Engineer: The target is a 4Fe-4S ferredoxin from Bacillota: MLPERREIDLAEKKRFQPVVKKEWCKACGVCIEFCPKKIFATDTMEKPVVQMSEECTGCEMCRWRCPGLAITVVERWENR

The starting antibody Fv, with each chain numbered sequentially, is: VH: QVQLQESGPGLVAPSQSLSITCTVSGFSLTDAFVNWVRQPPGKGLEWLGMIMYGGSAYYNSALKSRLSISKDNSKSQVFLKMNSLHTDDTARYYCARALQMGADYWGQGTTLTVSS VL: DIVLTQSPASLSASVGETVTITCRASGNVGSFLAWYQQKQGKSPQLLVYYGSTLADGVPSRFSGSGSGTQYSLKINSLQPDDFGSYYCQHFFTPPFTFGGGTKLEIK

This is the structural model for those sequences.
């Protein structure tokens, strides 16, 4: 009888988290409009709020396109 | 000062693999993206790929099955590898820094000749 | 892939003339468009990025304009140093393709 895989081994998953520095944000709306996974919502100042970071693929296009250099994309590991 | 310099084999036989190194100075690879671009003799510029801050890379659609871009941040080096070379791959190969939607600094380029 | 079509492919002009080179994109590039100058035997040099922003050290006789799918590079009062090839490139969605180039020659 083969041992079952550990639950931690099967649940480990590399994730990406966009992080927004709002004081640098120019409120241009580019990241909100053009994120392919639509993970950004708009706050009352028309600046991005990360809503669905689990959908982020780490493509970094939001960082690349940001005129204020306000977005970074960090790696995280998700454990159970 | 910002500088990029390409280093490659010069002459390679068909069907072999290419490895070109871009050595950068004056900036950190964690602060910029690096593009690879080639130019066949007498022809225009062809984008090959770009490596992102976090190490993900994007490739020319027609070439991506043969291309690999990687980097070593601690050595300030970016690597271009291309498999299964053809004579059509003869070109000058450039690396270029990209910031804010433009490639603002370019290396001098290195010539690759693919010939028997 | 977004295809960039430059026009004209070649152009002859005299010192002191004003010329315009165009770049048409097959899809909207959101002003993520750059222009480069390449003199024969040299590496490309950035002239314009984000559609209309001049790179550092570029003379003000160069200007970029356009939006969406239509972009132009204008060179006022051509100088001898301006002759060479010009390329557009978009940076909207990978692949970041170049236009086919425009060769500007002295008349």

Analyst: All structures and binding effects here are computed predictions, not experimental findings.

Engineer: Would light-chain T93N help or hurt the interaction?

Analyst: Neither, really, in the prediction. Thr93 in CDR-L3 only grazes target Arg65, and asparagine makes no lasting contact. Heavy-chain Gln100 gains a hydrogen bond to the target's Pro67 backbone and light-chain Phe96 meets target Trp64, without net benefit. The starting sequence remains the working design.

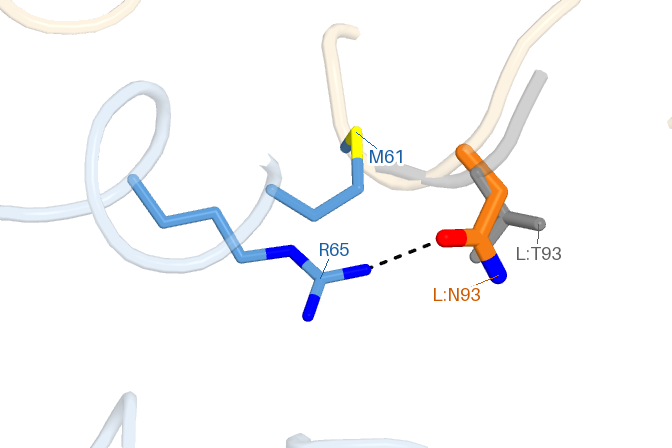
Light-chain T93N near target Met61 and Arg65, with the old side chain gray, the new one orange and target residues blue. Dashes in these pictures mark polar contacts in a single prediction; the text follows the consensus of the predictions, so the two can differ.

Engineer: Does heavy-chain A98L/M101F/G102V weaken or strengthen the grip?

Analyst: It is predicted to weaken it, so the mutant is dropped. In CDR-H3, Ala98 rests on target Trp64, Gly102 skims it, and Met101 lies against target Arg65. Larger side chains may crowd this patch, but the mutant has no reliable pose to confirm that.

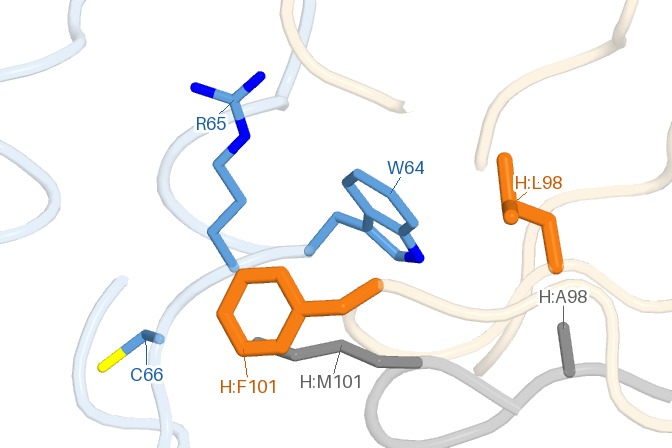
Heavy-chain A98L/M101F with target Trp64, Arg65 and Cys66.

Engineer: After heavy-chain S56D/Y58F and light-chain T93V, how well does it bind?

Analyst: About as well as before, as modelled, so none is kept. The original residues make only glancing contact: Ser56 with target Gly58, Tyr58 with target Cys59 and Met61, and Thr93 with target Arg65. The mutant's placement is too uncertain to describe new contacts.

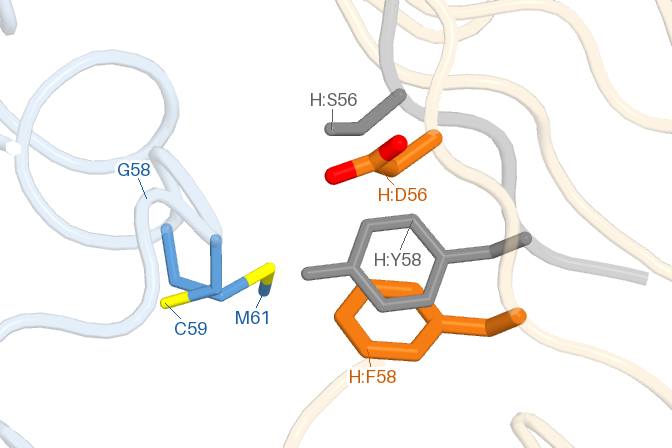
Heavy-chain S56D/Y58F with target Gly58, Cys59 and Met61.

Engineer: Does heavy-chain M52F/Y53F with light-chain T93N bind more tightly than the working design?

Analyst: No, it is expected to bind just as tightly. In CDR-H2, Phe52 reaches target Met61 as well as Glu60, while position 53 keeps target Arg63 but loses its packing and backbone hydrogen bond with Glu60. Asn93 hydrogen-bonds to target Arg65, and heavy-chain Gln100 leaves target Leu69. Gains and losses may cancel, and the working design stands.

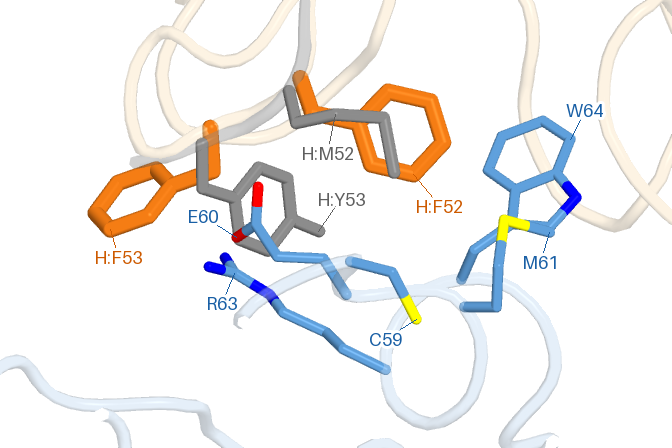
Heavy-chain M52F/Y53F with target Glu60, Met61 and Arg63.

Engineer: How would binding shift with heavy-chain F33P?

Analyst: It is predicted to strengthen. Proline in CDR-H1 sits against target Trp64, as phenylalanine does. Heavy-chain Tyr53 and light-chain Phe96 now also reach that tryptophan, and the heavy-chain Ala98 backbone hydrogen-bonds to it. The compact proline may let the large indole settle deeper between the loops. F33P enters the working design.

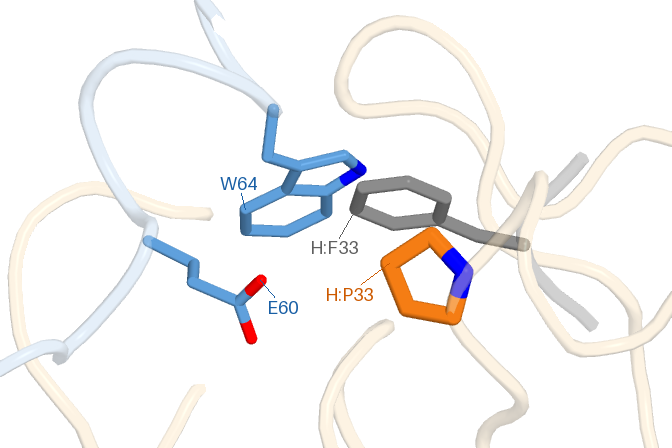
Heavy-chain F33P with target Glu60 and Trp64.

Engineer: Is heavy-chain D31N/Y58F with light-chain F91W predicted to strengthen or weaken binding?

Analyst: Neither; predicted binding stays about the same. Position 31 only brushes target Arg63 either way. Lacking the hydroxyl, Phe58 loses a hydrogen bond to the target's Cys59 backbone but keeps Met61. Trp91 stays on target Trp64 and adds a backbone hydrogen bond to Arg65. These replacements are left behind.

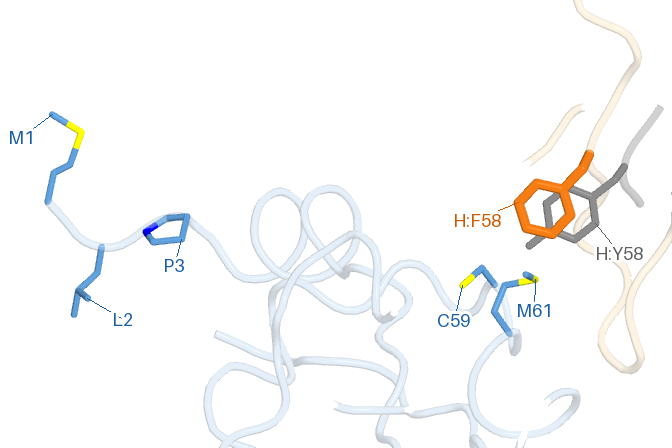
Heavy-chain Y58F with target Cys59 and Met61.

Engineer: Would heavy-chain Y53W help or hurt?

Analyst: Neither, as computed. Tryptophan covers the same target residues, Glu60, Arg63 and Trp64, and adds a backbone hydrogen bond to Glu60. Elsewhere contacts trade off: light-chain Phe91 and Thr93 gain hydrogen bonds, for example, while heavy-chain Thr30 and Ala98 lose theirs. The working design is unchanged.

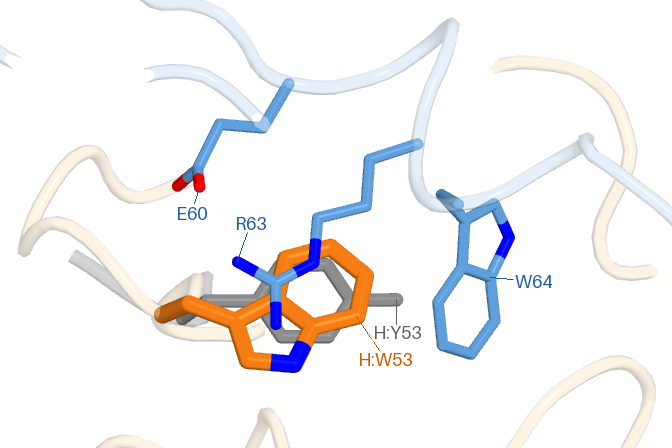
Heavy-chain Y53W with target Glu60, Arg63 and Trp64.

Engineer: Does heavy-chain Y53W together with light-chain G30Y weaken or strengthen the grip?

Analyst: It strengthens the predicted grip, and both are kept. Trp53 retains tyrosine's packing partners, while Tyr30 in CDR-L1 reaches target Phe34, where glycine offers no steady contact. Among other shifts, heavy-chain Met52 meets target Trp64. Since Y53W alone is neutral, the new aromatic contact is the likelier cause, though the replacements may cooperate.

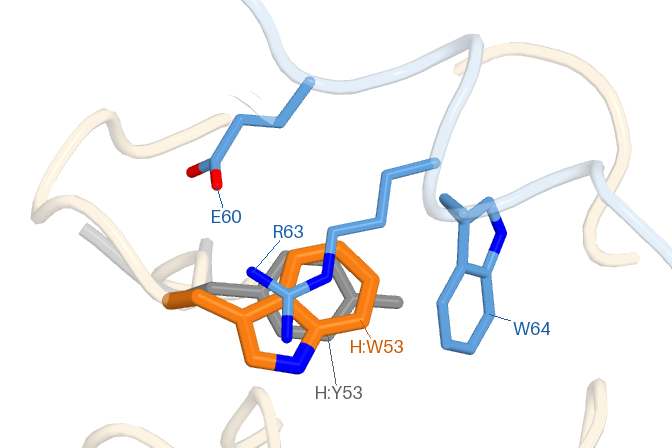
Heavy-chain Y53W beside target Glu60, Arg63 and Trp64.

Engineer: After light-chain S31N, how well does it bind?

Analyst: Probably about as well as before, by the prediction. Neither serine nor asparagine holds a target contact here, which may explain the indifference. Ser31 stays.

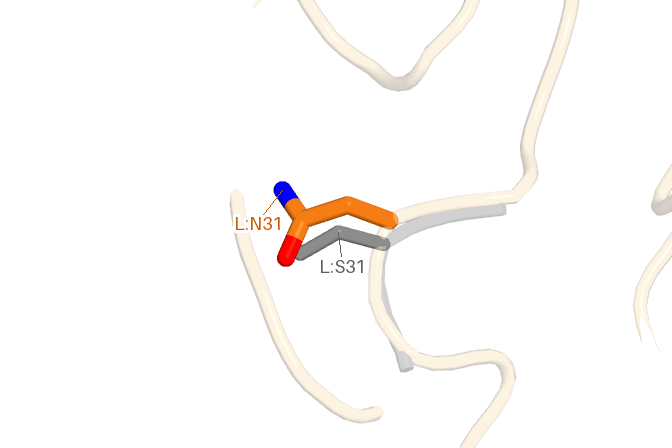
Light-chain S31N, with no target residue near enough to draw.

Engineer: Does the light-chain F92Y mutant bind more tightly than the working design?

Analyst: No, less tightly, as modelled. Tyrosine keeps target Phe34 and the backbone hydrogen bond to target Arg65, but stops packing against that arginine. Light-chain Thr93 also loses its hydrogen bond to it. The added hydroxyl may disturb the fit there, despite new contacts elsewhere. Phe92 stays.

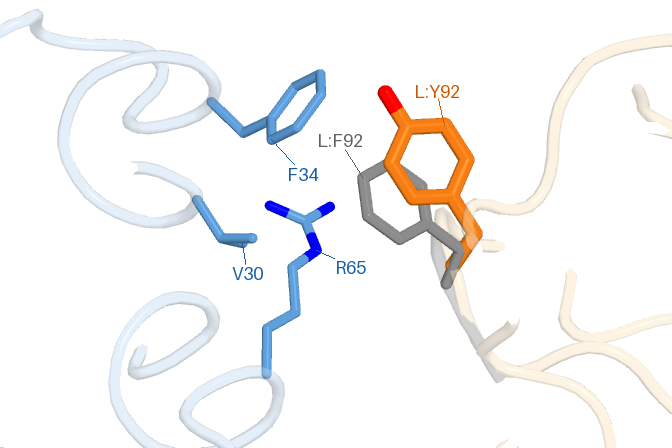
Light-chain F92Y with target Val30, Phe34 and Arg65.

Engineer: How would binding shift with heavy-chain W53F and light-chain Y30G/F91D?

Analyst: It is expected to weaken, so the mutant is discarded. Phe53 keeps the same partners, but Gly30 gives up target Phe34. Asp91 still touches target Trp64, while its backbone hydrogen bond moves to Arg65. Light-chain Phe92 and Thr93 each lose a contact with that arginine. Removing a ring and placing a charge beside the indole could both cost, but neither is isolated.

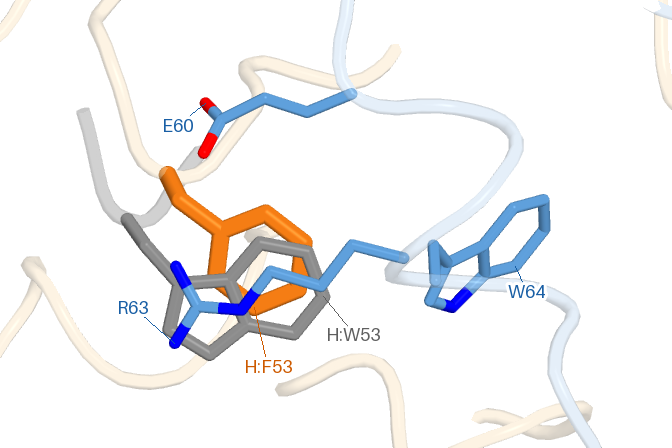
Heavy-chain W53F with target Glu60, Arg63 and Trp64.

Engineer: Is light-chain F91L predicted to strengthen or weaken binding?

Analyst: Predicted to strengthen it, and Leu91 is carried forward. Both residues lie against target Trp64 and hydrogen-bond to it through their backbone, so the contacts don't explain the gain. The smaller hydrophobic side chain may simply fit better.

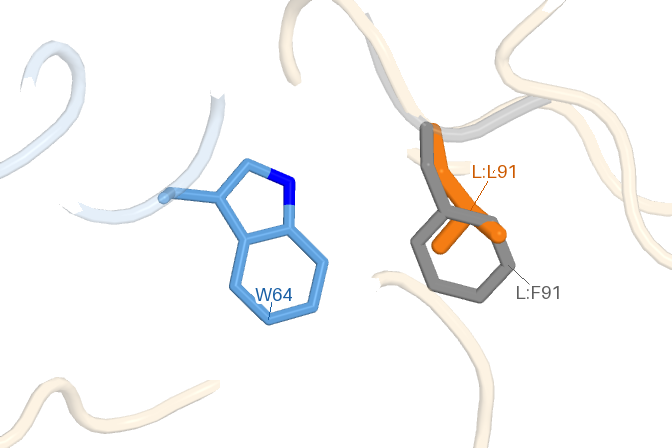
Light-chain F91L with target Trp64.

Engineer: Would heavy-chain S56T with light-chain F32Y/F96W help or hurt?

Analyst: Help, according to the prediction, and all three join the working design. Tyr32 keeps the packing against target Arg65 and adds a hydrogen bond to its backbone, plausibly through the hydroxyl. The broader Trp96 spans target Met61 as well as Trp64. Thr56 loses serine's hydrogen bond to the target's Gly58 backbone, and heavy-chain Met52 leaves target Glu60 and Met61. No single replacement can take the credit.

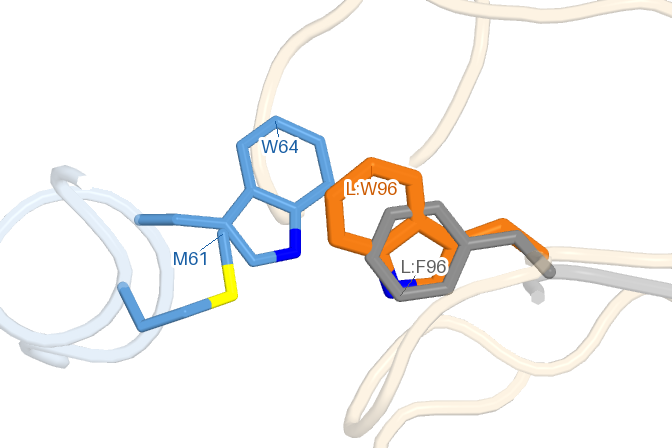
Light-chain F96W with target Met61 and Trp64.

Engineer: Does heavy-chain G55E/Y58L with light-chain Y32D weaken or strengthen the grip?

Analyst: It weakens the predicted grip greatly, and none is kept. The mutant removes two tyrosines that both pack and hydrogen-bond: Tyr58 at target Met61 and Cys59, and Tyr32 at target Arg65. Gly55 sits close to target Glu60, so glutamate there could be repelled. Without a dependable pose, these explanations remain tentative.

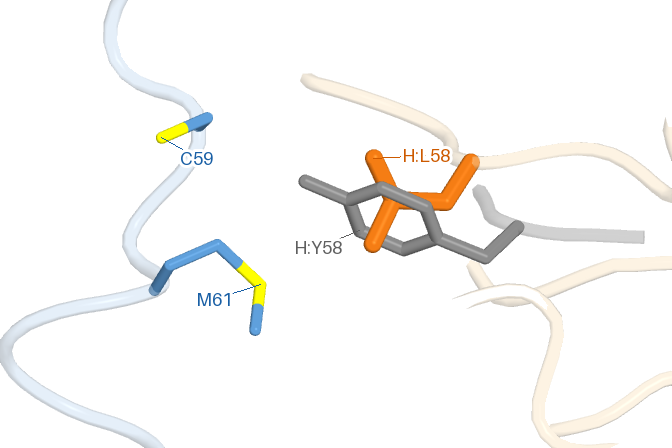
Heavy-chain Y58L with target Cys59 and Met61.

Engineer: Does the heavy-chain W53T mutant bind more tightly than the working design?

Analyst: No, it is computed to bind less tightly. Threonine hydrogen-bonds to target Glu60 and Arg63, but loses tryptophan's packing against target Glu60 and Trp64. Broad aromatic coverage seems worth more here than extra polar contacts. Trp53 stays.

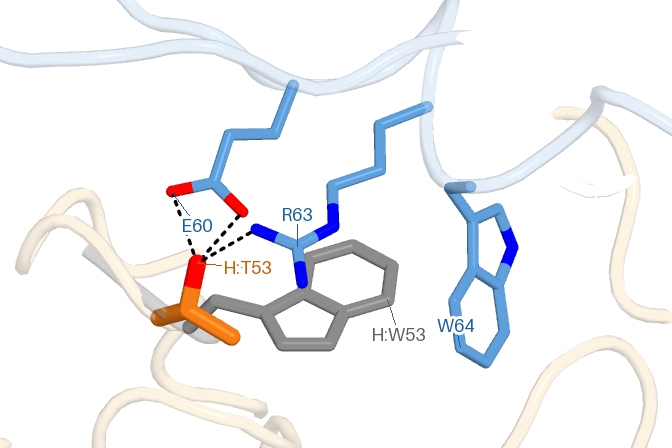
Heavy-chain W53T with target Glu60, Arg63 and Trp64.

Engineer: Which design is best overall?

Analyst: The one carrying heavy-chain F33P/Y53W/S56T and light-chain G30Y/F32Y/F91L/F96W: VH: QVQLQESGPGLVAPSQSLSITCTVSGFSLTDAPVNWVRQPPGKGLEWLGMIMWGGTAYYNSALKSRLSISKDNSKSQVFLKMNSLHTDDTARYYCARALQMGADYWGQGTTLTVSS VL: DIVLTQSPASLSASVGETVTITCRASGNVYSYLAWYQQKQGKSPQLLVYYGSTLADGVPSRFSGSGSGTQYSLKINSLQPDDFGSYYCQHLFTPPWTFGGGTKLEIK

It is predicted to bind far better than the start, with moderate confidence in its interface.

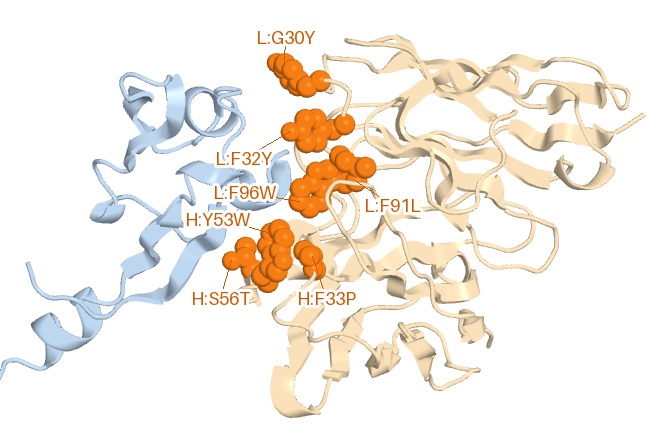
The whole final complex, with the target pale blue, the binder pale orange and side chains that differ from the start as orange spheres.

Engineer: What does this target want from a binder?

Analyst: The predictions favor a hydrophobic enclosure for target Trp64: compact heavy-chain Pro33 and Ala98, heavy-chain Met50 and Met52, and light-chain Leu91 and Trp96. Around it they favor aromatics. Heavy-chain position 53 covers target Glu60, Arg63 and Trp64, while light-chain Tyr30 and Phe92 meet target Phe34. Heavy-chain Tyr58 and light-chain Tyr32 rest on target Met61 and Arg65 respectively, each also hydrogen-bonding to the target backbone.

They disfavor a small polar residue at heavy-chain 53 and a hydroxyl on light-chain Phe92. Less certainly, since these appear only in combinations, they argue against extra bulk in CDR-H3 and acidic residues at heavy-chain 55 or light-chain 32 and 91.